# Side-chain replacements in a nanobody against CutA

The target is the divalent-cation tolerance protein CutA from Tsuneonella.

Target sequence: MSLGAPALIWTPVDTAENARNLAISIVGSGLAACANVIGPIESHFVWKGAMQRSEEYGVLIKLDARTLDAAVAMVEELHVYDVPVVIGWRADSAPPATLAFLAYGLD

Starting nanobody, numbered sequentially rather than by an antibody scheme: QVQLVESGGGLVQAGGSLRLSCAASGYTDSILLIGWFRQAPGKEREGVAAMFSRRGSALYADSVKGRFTISRDKGKNTVYLQMDSLKPEDTATYYCAAMERNSIRGRFEHWGQGTQVTVSS

All structures and binding outcomes here are computed predictions, not measurements.

## Leu59 to Phe

The first candidate changes Leu59 in the binder's CDR2, which rests against the target's helical Ala70. For this binder, the replacement is predicted to hinder binding. No reliable pose emerges; perhaps a rigid ring fits this spot less easily than leucine. The starting sequence remains the working design.

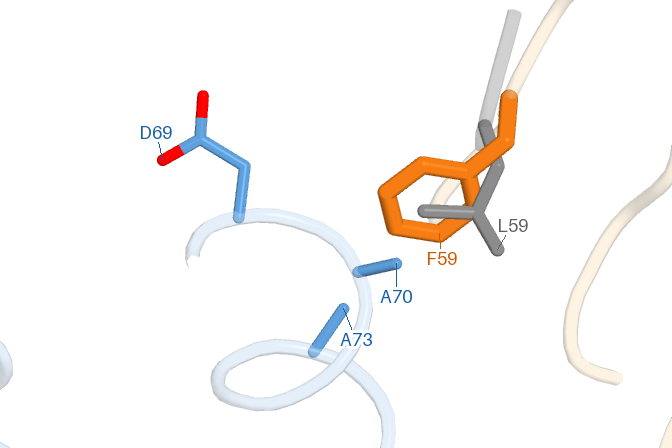
Leu59 to Phe near the target's Asp69, Ala70 and Ala73, with the old side chain gray, the new one orange and target residues blue. In every panel, a dashed line is a polar contact in that particular model; only those that persist from model to model count as bonds in the text.

## Arg55 to Lys, Ser57 to Tyr and Leu59 to Val

In CDR2, Arg55 hydrogen-bonds to the target's backbone at Glu76, Tyr81 and Asp82, Ser57 grazes its Ala73 and Glu76, and Leu59 meets its Ala70. The predictions point to a large loss in affinity, with no dependable pose. Lysine keeps the charge but lacks arginine's broad array of hydrogen-bond donors, one possible cause among three changes. None is kept.

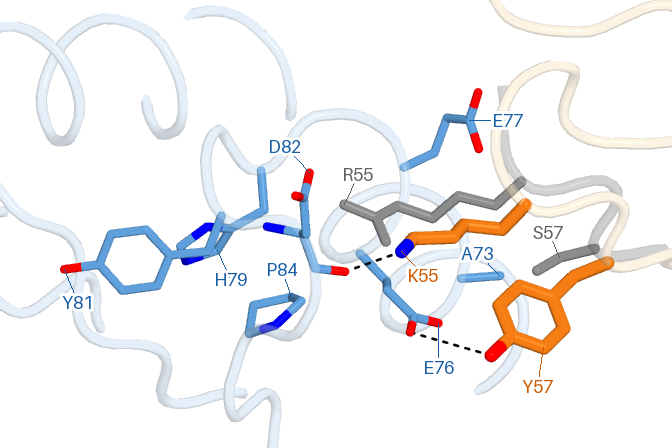
Arg55 to Lys and Ser57 to Tyr near the target's Ala73, Glu76, Glu77, Tyr81 and Asp82.

## Ser53 to Gly and Leu59 to Ile

Ser53, also in CDR2, brushes the target's Glu77, while Leu59 lies on its Ala70. Evaluated computationally, this pair hurts binding badly and is discarded. The pose is uncertain. Glycine may loosen the loop, or isoleucine's branch near the backbone may fit poorly.

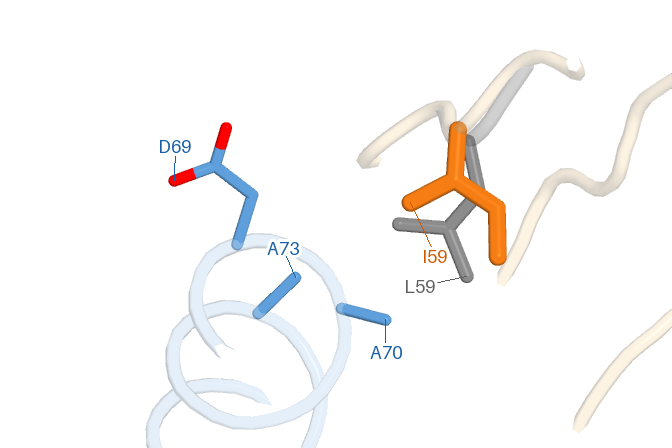
Leu59 to Ile near the target's Asp69, Ala70 and Ala73, with the variant laid onto the earlier pose.

## Arg105 to Met

Arg105 in CDR3 lightly touches the target's Gly28 and Ser29. Under this replacement, predicted binding is essentially unaffected. Met105 makes a backbone-to-backbone hydrogen bond with the target's Gly28, which needs no particular side chain, so the charge seems to matter little. Arginine stays.

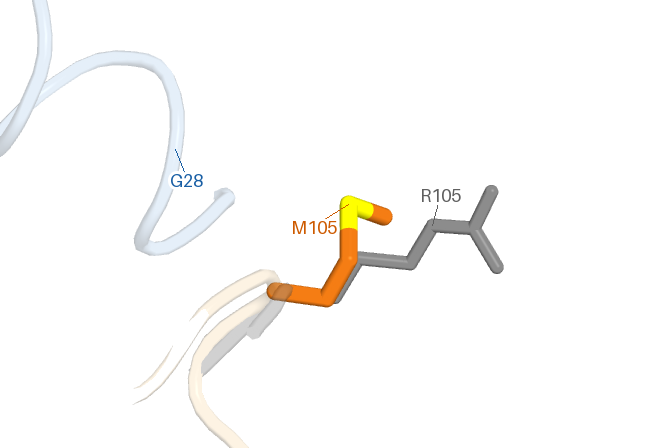
Arg105 to Met beside the target's Gly28.

## Gly106 to Tyr

Consider tyrosine in place of CDR3's Gly106, which just reaches the target's Gly28 and Ser29. Relative to the working design, predicted affinity is raised. The ring lies against the target's Ser25, Gly28 and Ser29, with a hydrogen bond to Ser25, and the binder's Arg101 gains a salt bridge to the target's Glu77. These small helical residues probably leave room for a broad side chain. This candidate becomes the working design.

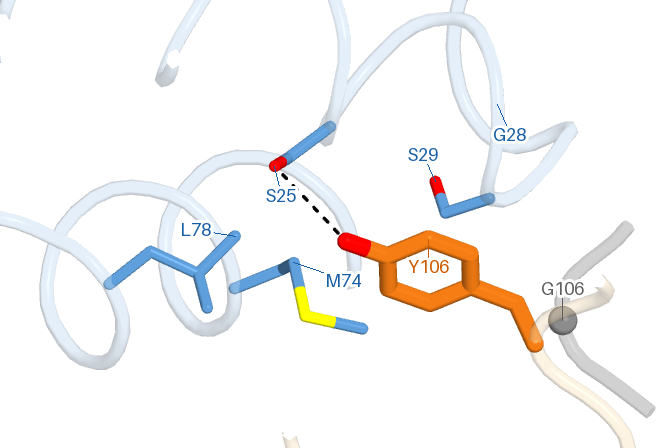
Gly106 to Tyr near the target's Ser25, Gly28, Ser29, Met74 and Leu78.

## Ser53 to Arg and Arg55 to Tyr

Ser53 skims the target's Glu77, and Arg55 now hydrogen-bonds to the target's backbone at Glu76, His79, Tyr81 and Asp82. Against the working design, this variant is expected to bind far more weakly, and it is dropped. It has no trustworthy pose. Tyrosine cannot supply arginine's several donors, and an arginine at position 53 evidently does not compensate.

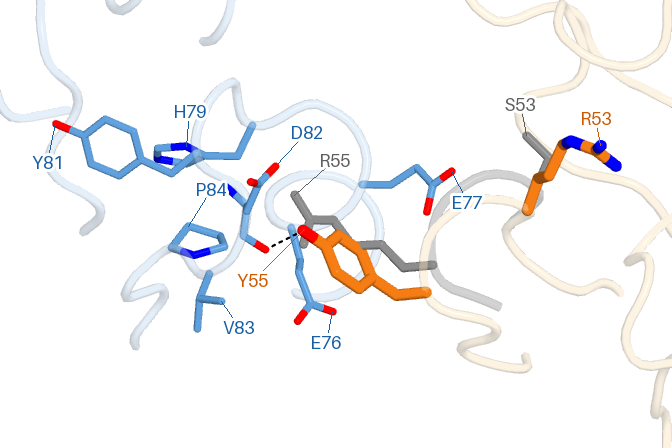
Ser53 to Arg and Arg55 to Tyr near the target's Glu76, Glu77, His79, Tyr81 and Asp82.

## Arg54 to Phe, Leu59 to Met and Tyr106 to Leu

Arg54 in CDR2 hydrogen-bonds to the target's backbone at Glu77 and His79. Leu59 contacts the target's Ala70, and Tyr106 covers its Ser25, Gly28 and Ser29. Together the replacements are predicted to hinder binding severely, leaving no credible pose. Two hydrogen-bonding side chains vanish at once, so the cause cannot be assigned. The working design stands.

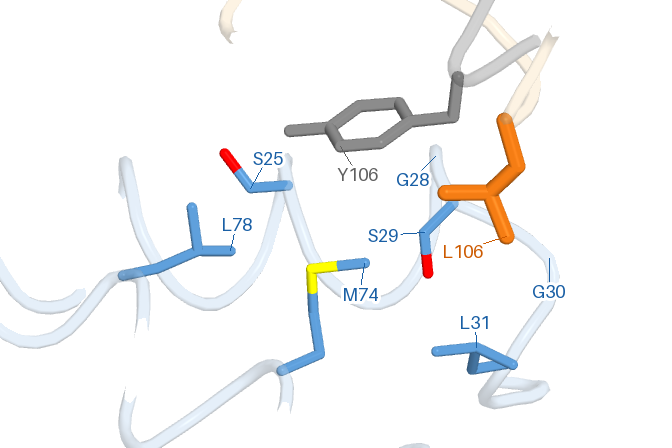
Tyr106 to Leu near the target's Ser25, Gly28 and Ser29, with the variant laid onto the earlier pose.

## Met99 to Tyr

Met99 in CDR3 has no consistent target contact. The modelled result is a loss in affinity. Tyr99 only grazes the target's Ser29. The binder's Ser53 gains a backbone hydrogen bond to the target's Glu77, but Arg55 loses the target's His79 and Pro84, which may outweigh that gain. Methionine is retained.

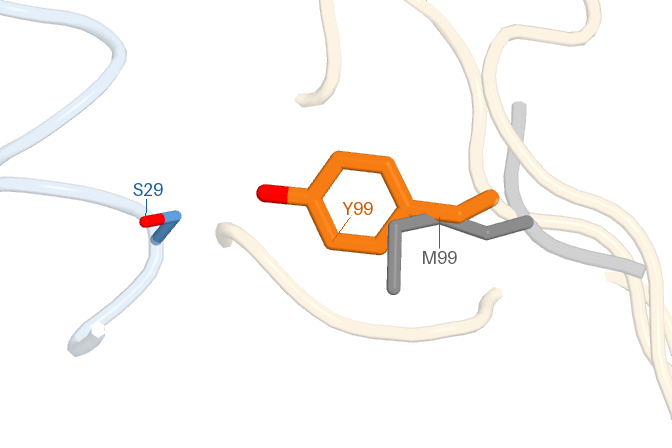
Met99 to Tyr beside the target's Ser29.

## Ser57 to Thr and Ile104 to His

Ser57 lightly touches the target's Ala73 and Glu76, while Ile104 in CDR3 makes no lasting contact. When evaluated, the pair helps predicted binding, and both enter the working design. Thr57 keeps the same faint contacts, and His104 just reaches the target's Gly28. These contacts do not explain the gain, and neither replacement can be credited alone.

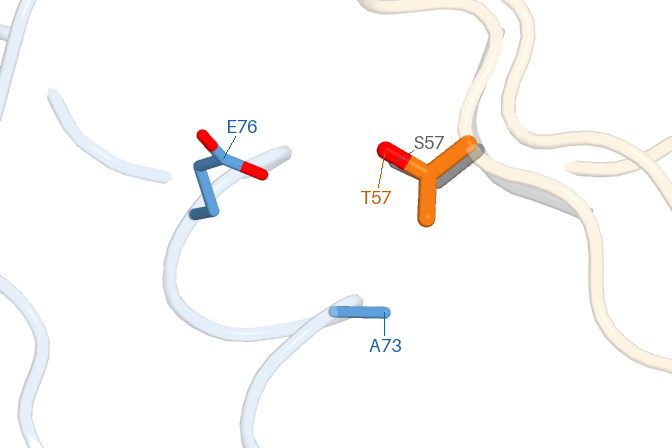
Ser57 to Thr near the target's Ala73 and Glu76.

## Leu32 to Met

Leu32 in CDR1 sits against the target's Met74. With methionine here, computed binding is worse, so leucine stays. Met32 reaches the target's Glu77 as well as Met74, and Tyr106 regains contacts with the target's Ser25 that had lapsed in the working design. The added contacts do not account for the loss; methionine's greater flexibility might.

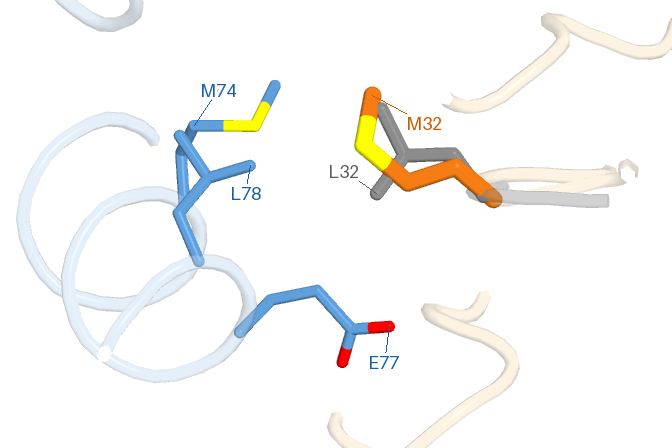
Leu32 to Met near the target's Met74, Glu77 and Leu78.

## Arg54 to Asn and Thr57 to Ser

Consider shortening Arg54, which bonds to the target's backbone at Glu77 and His79, along with Thr57, which brushes the target's Ala73 and Glu76. Predicted affinity is sharply lowered, and the candidate is set aside. Ser57 gains a hydrogen bond to the target's Glu76. Asn54 keeps its own backbone bond and packing with the target's Glu77 but loses arginine's other bonds, probably because it is too short.

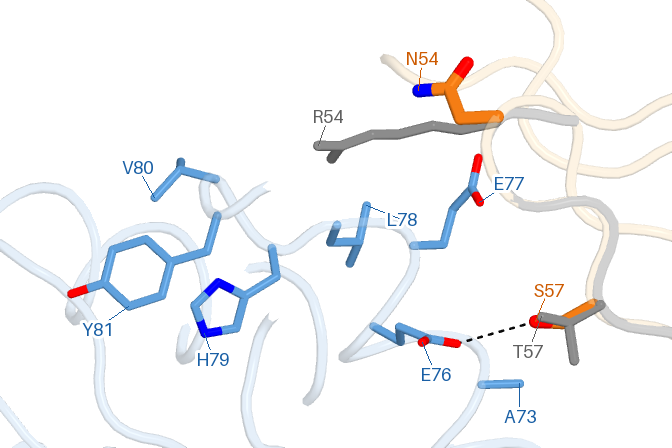
Arg54 to Asn and Thr57 to Ser near the target's Ala73, Glu76, Glu77 and His79.

## Asp29 to Ser and Ser103 to Asn

Neither the binder's Asp29 in CDR1 nor its Ser103 in CDR3 steadily touches the target. The variant and the working design are predicted to bind about equally. The new residues also make no steady contact, which likely explains the indifference. Neither is carried forward.

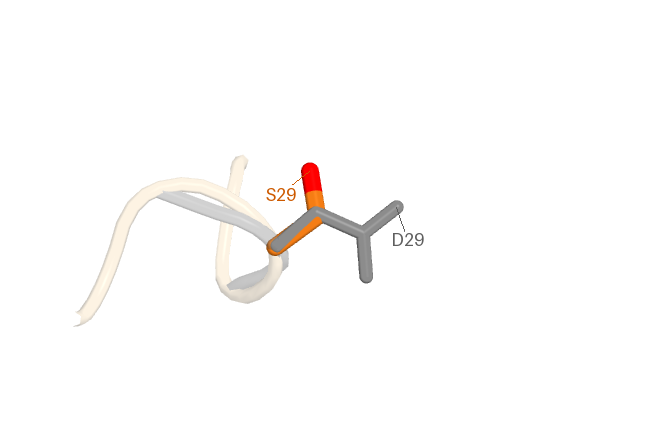
Asp29 to Ser in the binder, with no target residue close enough to draw.

## Leu32 to Phe and Arg55 to His

Leu32 contacts the target's Met74, and Arg55 bonds to the target's backbone at Glu76, His79, Tyr81 and Asp82. For this binder, the pair greatly hinders predicted binding and is not adopted. Phe32 spreads over the target's Met74, Glu77 and Leu78, and Arg54 gains a salt bridge to its Asp82. However, His55 loses all those bonds made by arginine, plausibly the larger effect, and Tyr106 slips off the target's Gly28.

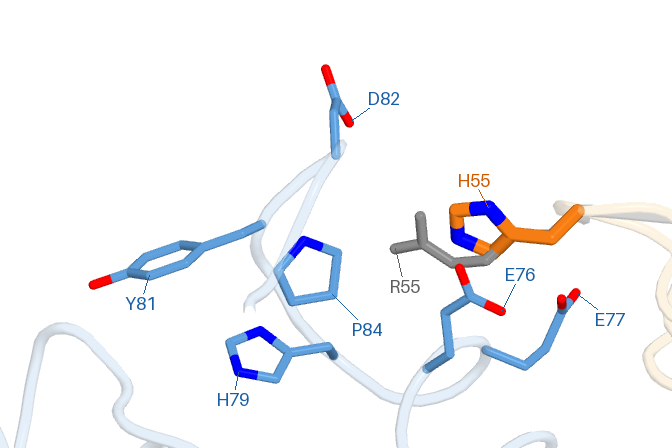
Arg55 to His near the target's Glu76, Glu77, His79, Tyr81 and Asp82.

## Asp29 to Ser, Met99 to Tyr and Tyr106 to Pro

The binder's Asp29 and Met99 lack steady contacts, while Tyr106 lies on the target's Gly28 and Ser29. The predictions indicate a gain in affinity, and all three join the working design.

The binder's new Ser29 still makes no steady contact. Tyr99 now packs against the target's Ser29, and Pro106 skims the target's Gly28, Ser29 and Gly30. Elsewhere, Leu32 reaches the target's Leu78, Ser53 makes a backbone bond to its Glu77, and Arg54 forms a salt bridge with its Asp82. Tyr99 was unfavorable alone, so context appears to matter: the compact proline may reshape CDR3 to accommodate it, though no candidate isolates this effect.

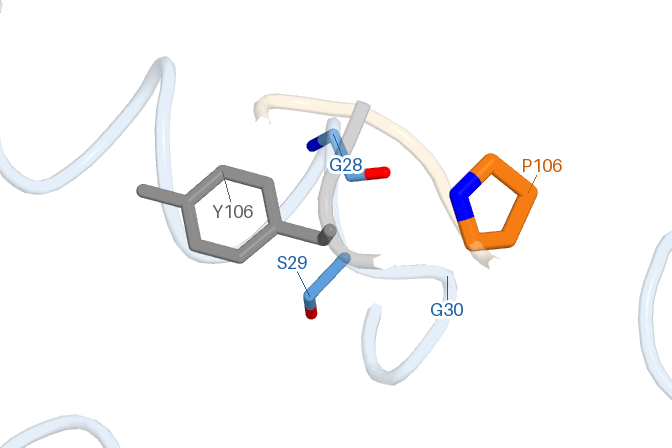
Tyr106 to Pro near the target's Gly28, Ser29 and Gly30, with the earlier binder laid onto the new pose.

## Leu32 to Met and Glu100 to Pro

Leu32 now touches the target's Met74, Glu77 and Leu78; Glu100 in CDR3 has no regular partner. On evaluation, the pair hurts predicted binding greatly and is rejected. Met32 retains only the target's Met74. Tyr99 leaves the target's Ser29, and Ser53 and Arg54 each lose a hydrogen bond. Pro100 makes no steady contact but may distort the loop beside Tyr99.

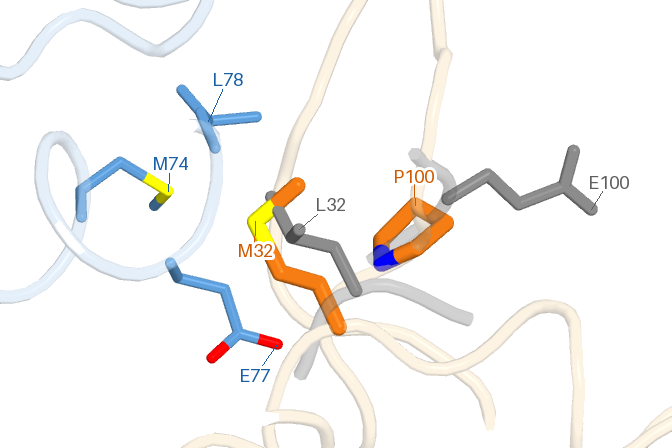
Leu32 to Met and Glu100 to Pro, with the target's Met74, Glu77 and Leu78.

## Leu32 to Met, Ala58 to Thr and Arg101 to Tyr

Leu32 spans the target's Met74, Glu77 and Leu78, whereas Ala58 in CDR2 and Arg101 in CDR3 currently lack steady contacts. Under these replacements, modelled binding is far worse, so none is kept. Tyr101 meets the target's Ser25 and Pro106 its Gly30, while Thr58 stays clear. Met32 loses the target's Glu77, and the Ser53 backbone bond, Arg54 salt bridge and Tyr99 packing disappear, suggesting a shift across the interface.

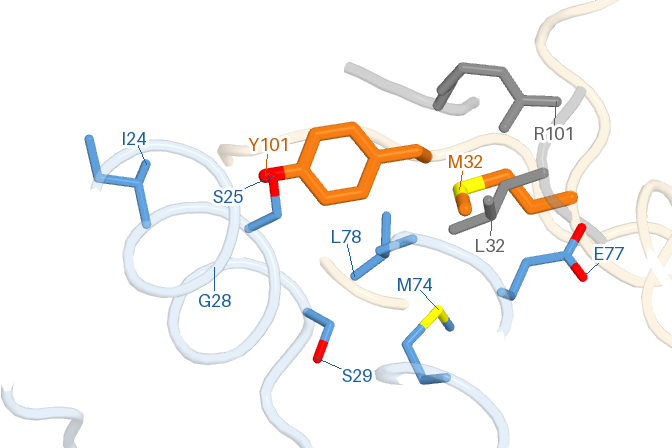
Leu32 to Met and Arg101 to Tyr near the target's Ser25, Met74, Glu77 and Leu78.

## Leu32 to Met, Ile34 to Val and Glu100 to Pro

Consider changing Leu32, on the target's Met74, Glu77 and Leu78, together with Ile34 in CDR1 and Glu100, neither a steady contact. Predicted affinity falls steeply, and the working design is unchanged. Met32 loses the target's Leu78, and Val34 and Pro100 stay out of contact. Pro106 settles on the target's Ser29, but the same Ser53, Arg54 and Tyr99 interactions vanish, again perhaps through altered loop shape.

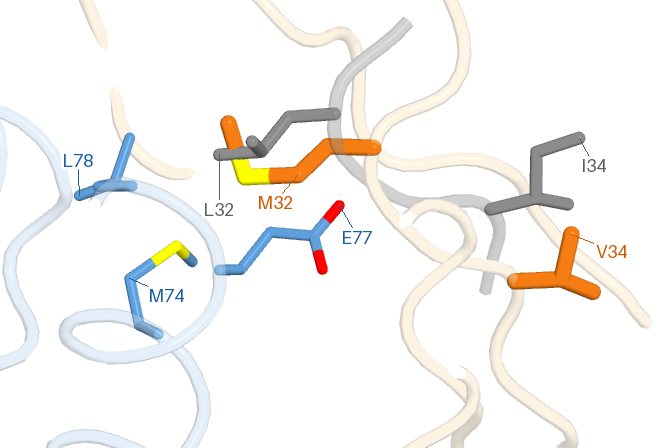
Leu32 to Met and Ile34 to Val, with the target's Met74, Glu77 and Leu78.

## Leu32 to Met on its own

Here only Leu32, against the target's Met74, Glu77 and Leu78, changes. The variant is predicted to bind more weakly than the working design and is not kept. Met32 touches the same residues, so contacts alone offer no explanation. The loss is milder than in the three preceding combinations, implying that their other replacements add to the damage.

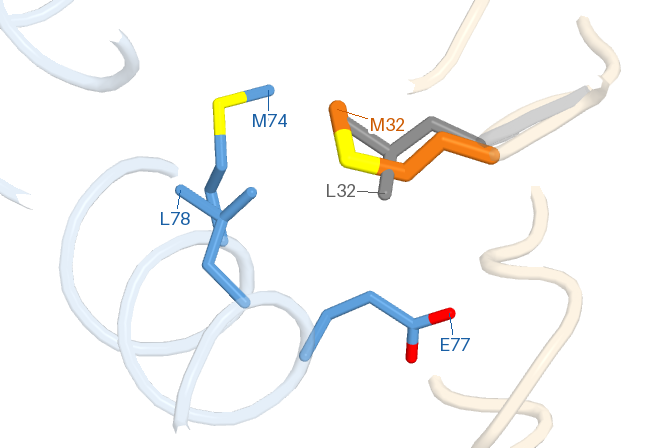
Leu32 to Met beside the target's Met74, Glu77 and Leu78.

## Arg101 to Tyr

Arg101 has no steady target contact in the working design. Replacing it is predicted to hinder binding severely, so arginine stays. Tyr101 packs on the target's Ser25, but His104 loses its hold on the target's Ile24 and Ser25, and Leu32 leaves the target's Glu77. The ring may displace better contacts, and losing a positive charge near an acidic surface could also contribute.

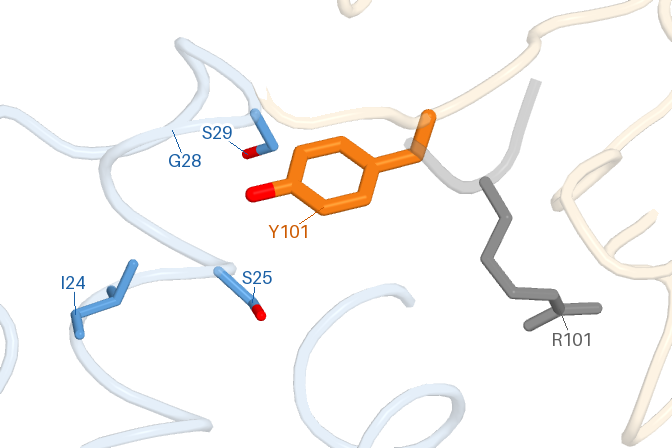
Arg101 to Tyr near the target's Ile24, Ser25, Gly28 and Ser29, with the earlier binder laid onto the new pose.

## The final design and what CutA favors

The best design carries Asp29 to Ser, Ser57 to Thr, Met99 to Tyr, Ile104 to His and Gly106 to Pro. It is predicted to bind far better than the start, although its modelled interface is only moderately confident.

Final sequence: QVQLVESGGGLVQAGGSLRLSCAASGYTSSILLIGWFRQAPGKEREGVAAMFSRRGTALYADSVKGRFTISRDKGKNTVYLQMDSLKPEDTATYYCAAYERNSHRPRFEHWGQGTQVTVSS

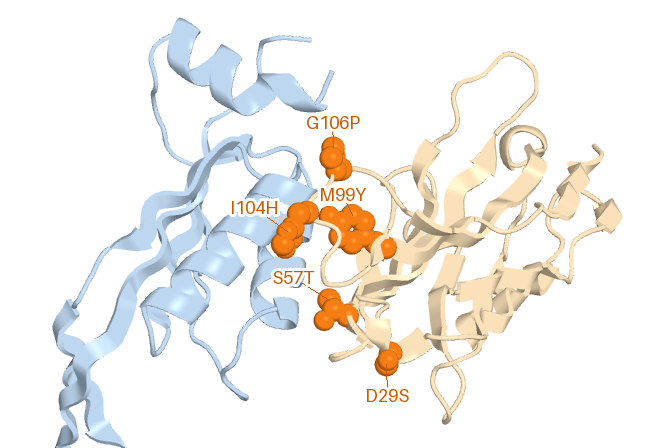
The final complex, with the target pale blue, the binder pale orange and side chains that differ from the start as orange spheres.

The predictions favor arginines at binder positions 54 and 55. These long, positive side chains bond to the target's backbone where the helix around Glu77 gives way to a loop, and form salt bridges with its Asp82 and Glu76, respectively. Every candidate replacing either fares far worse, though always alongside other changes. Ser53 adds a backbone bond to the target's Glu77.

Along that helix, the predictions favor hydrophobic packing: Leu32 on the target's Met74, Glu77 and Leu78, Phe52 (never varied) on its Ala73, Met74 and Glu77, and Leu59 on its Ala70. On the other helix, they favor rings, with Tyr99 on the target's Ser29 and His104 on its Ile24 and Ser25, in a loop that includes Pro106. Position 105 bonds through its backbone and tolerates methionine.

The predictions argue against Met32, Phe59, Tyr101 and, less directly, Pro100. An added contact is no guarantee of better predicted binding, especially when established ones are lost elsewhere.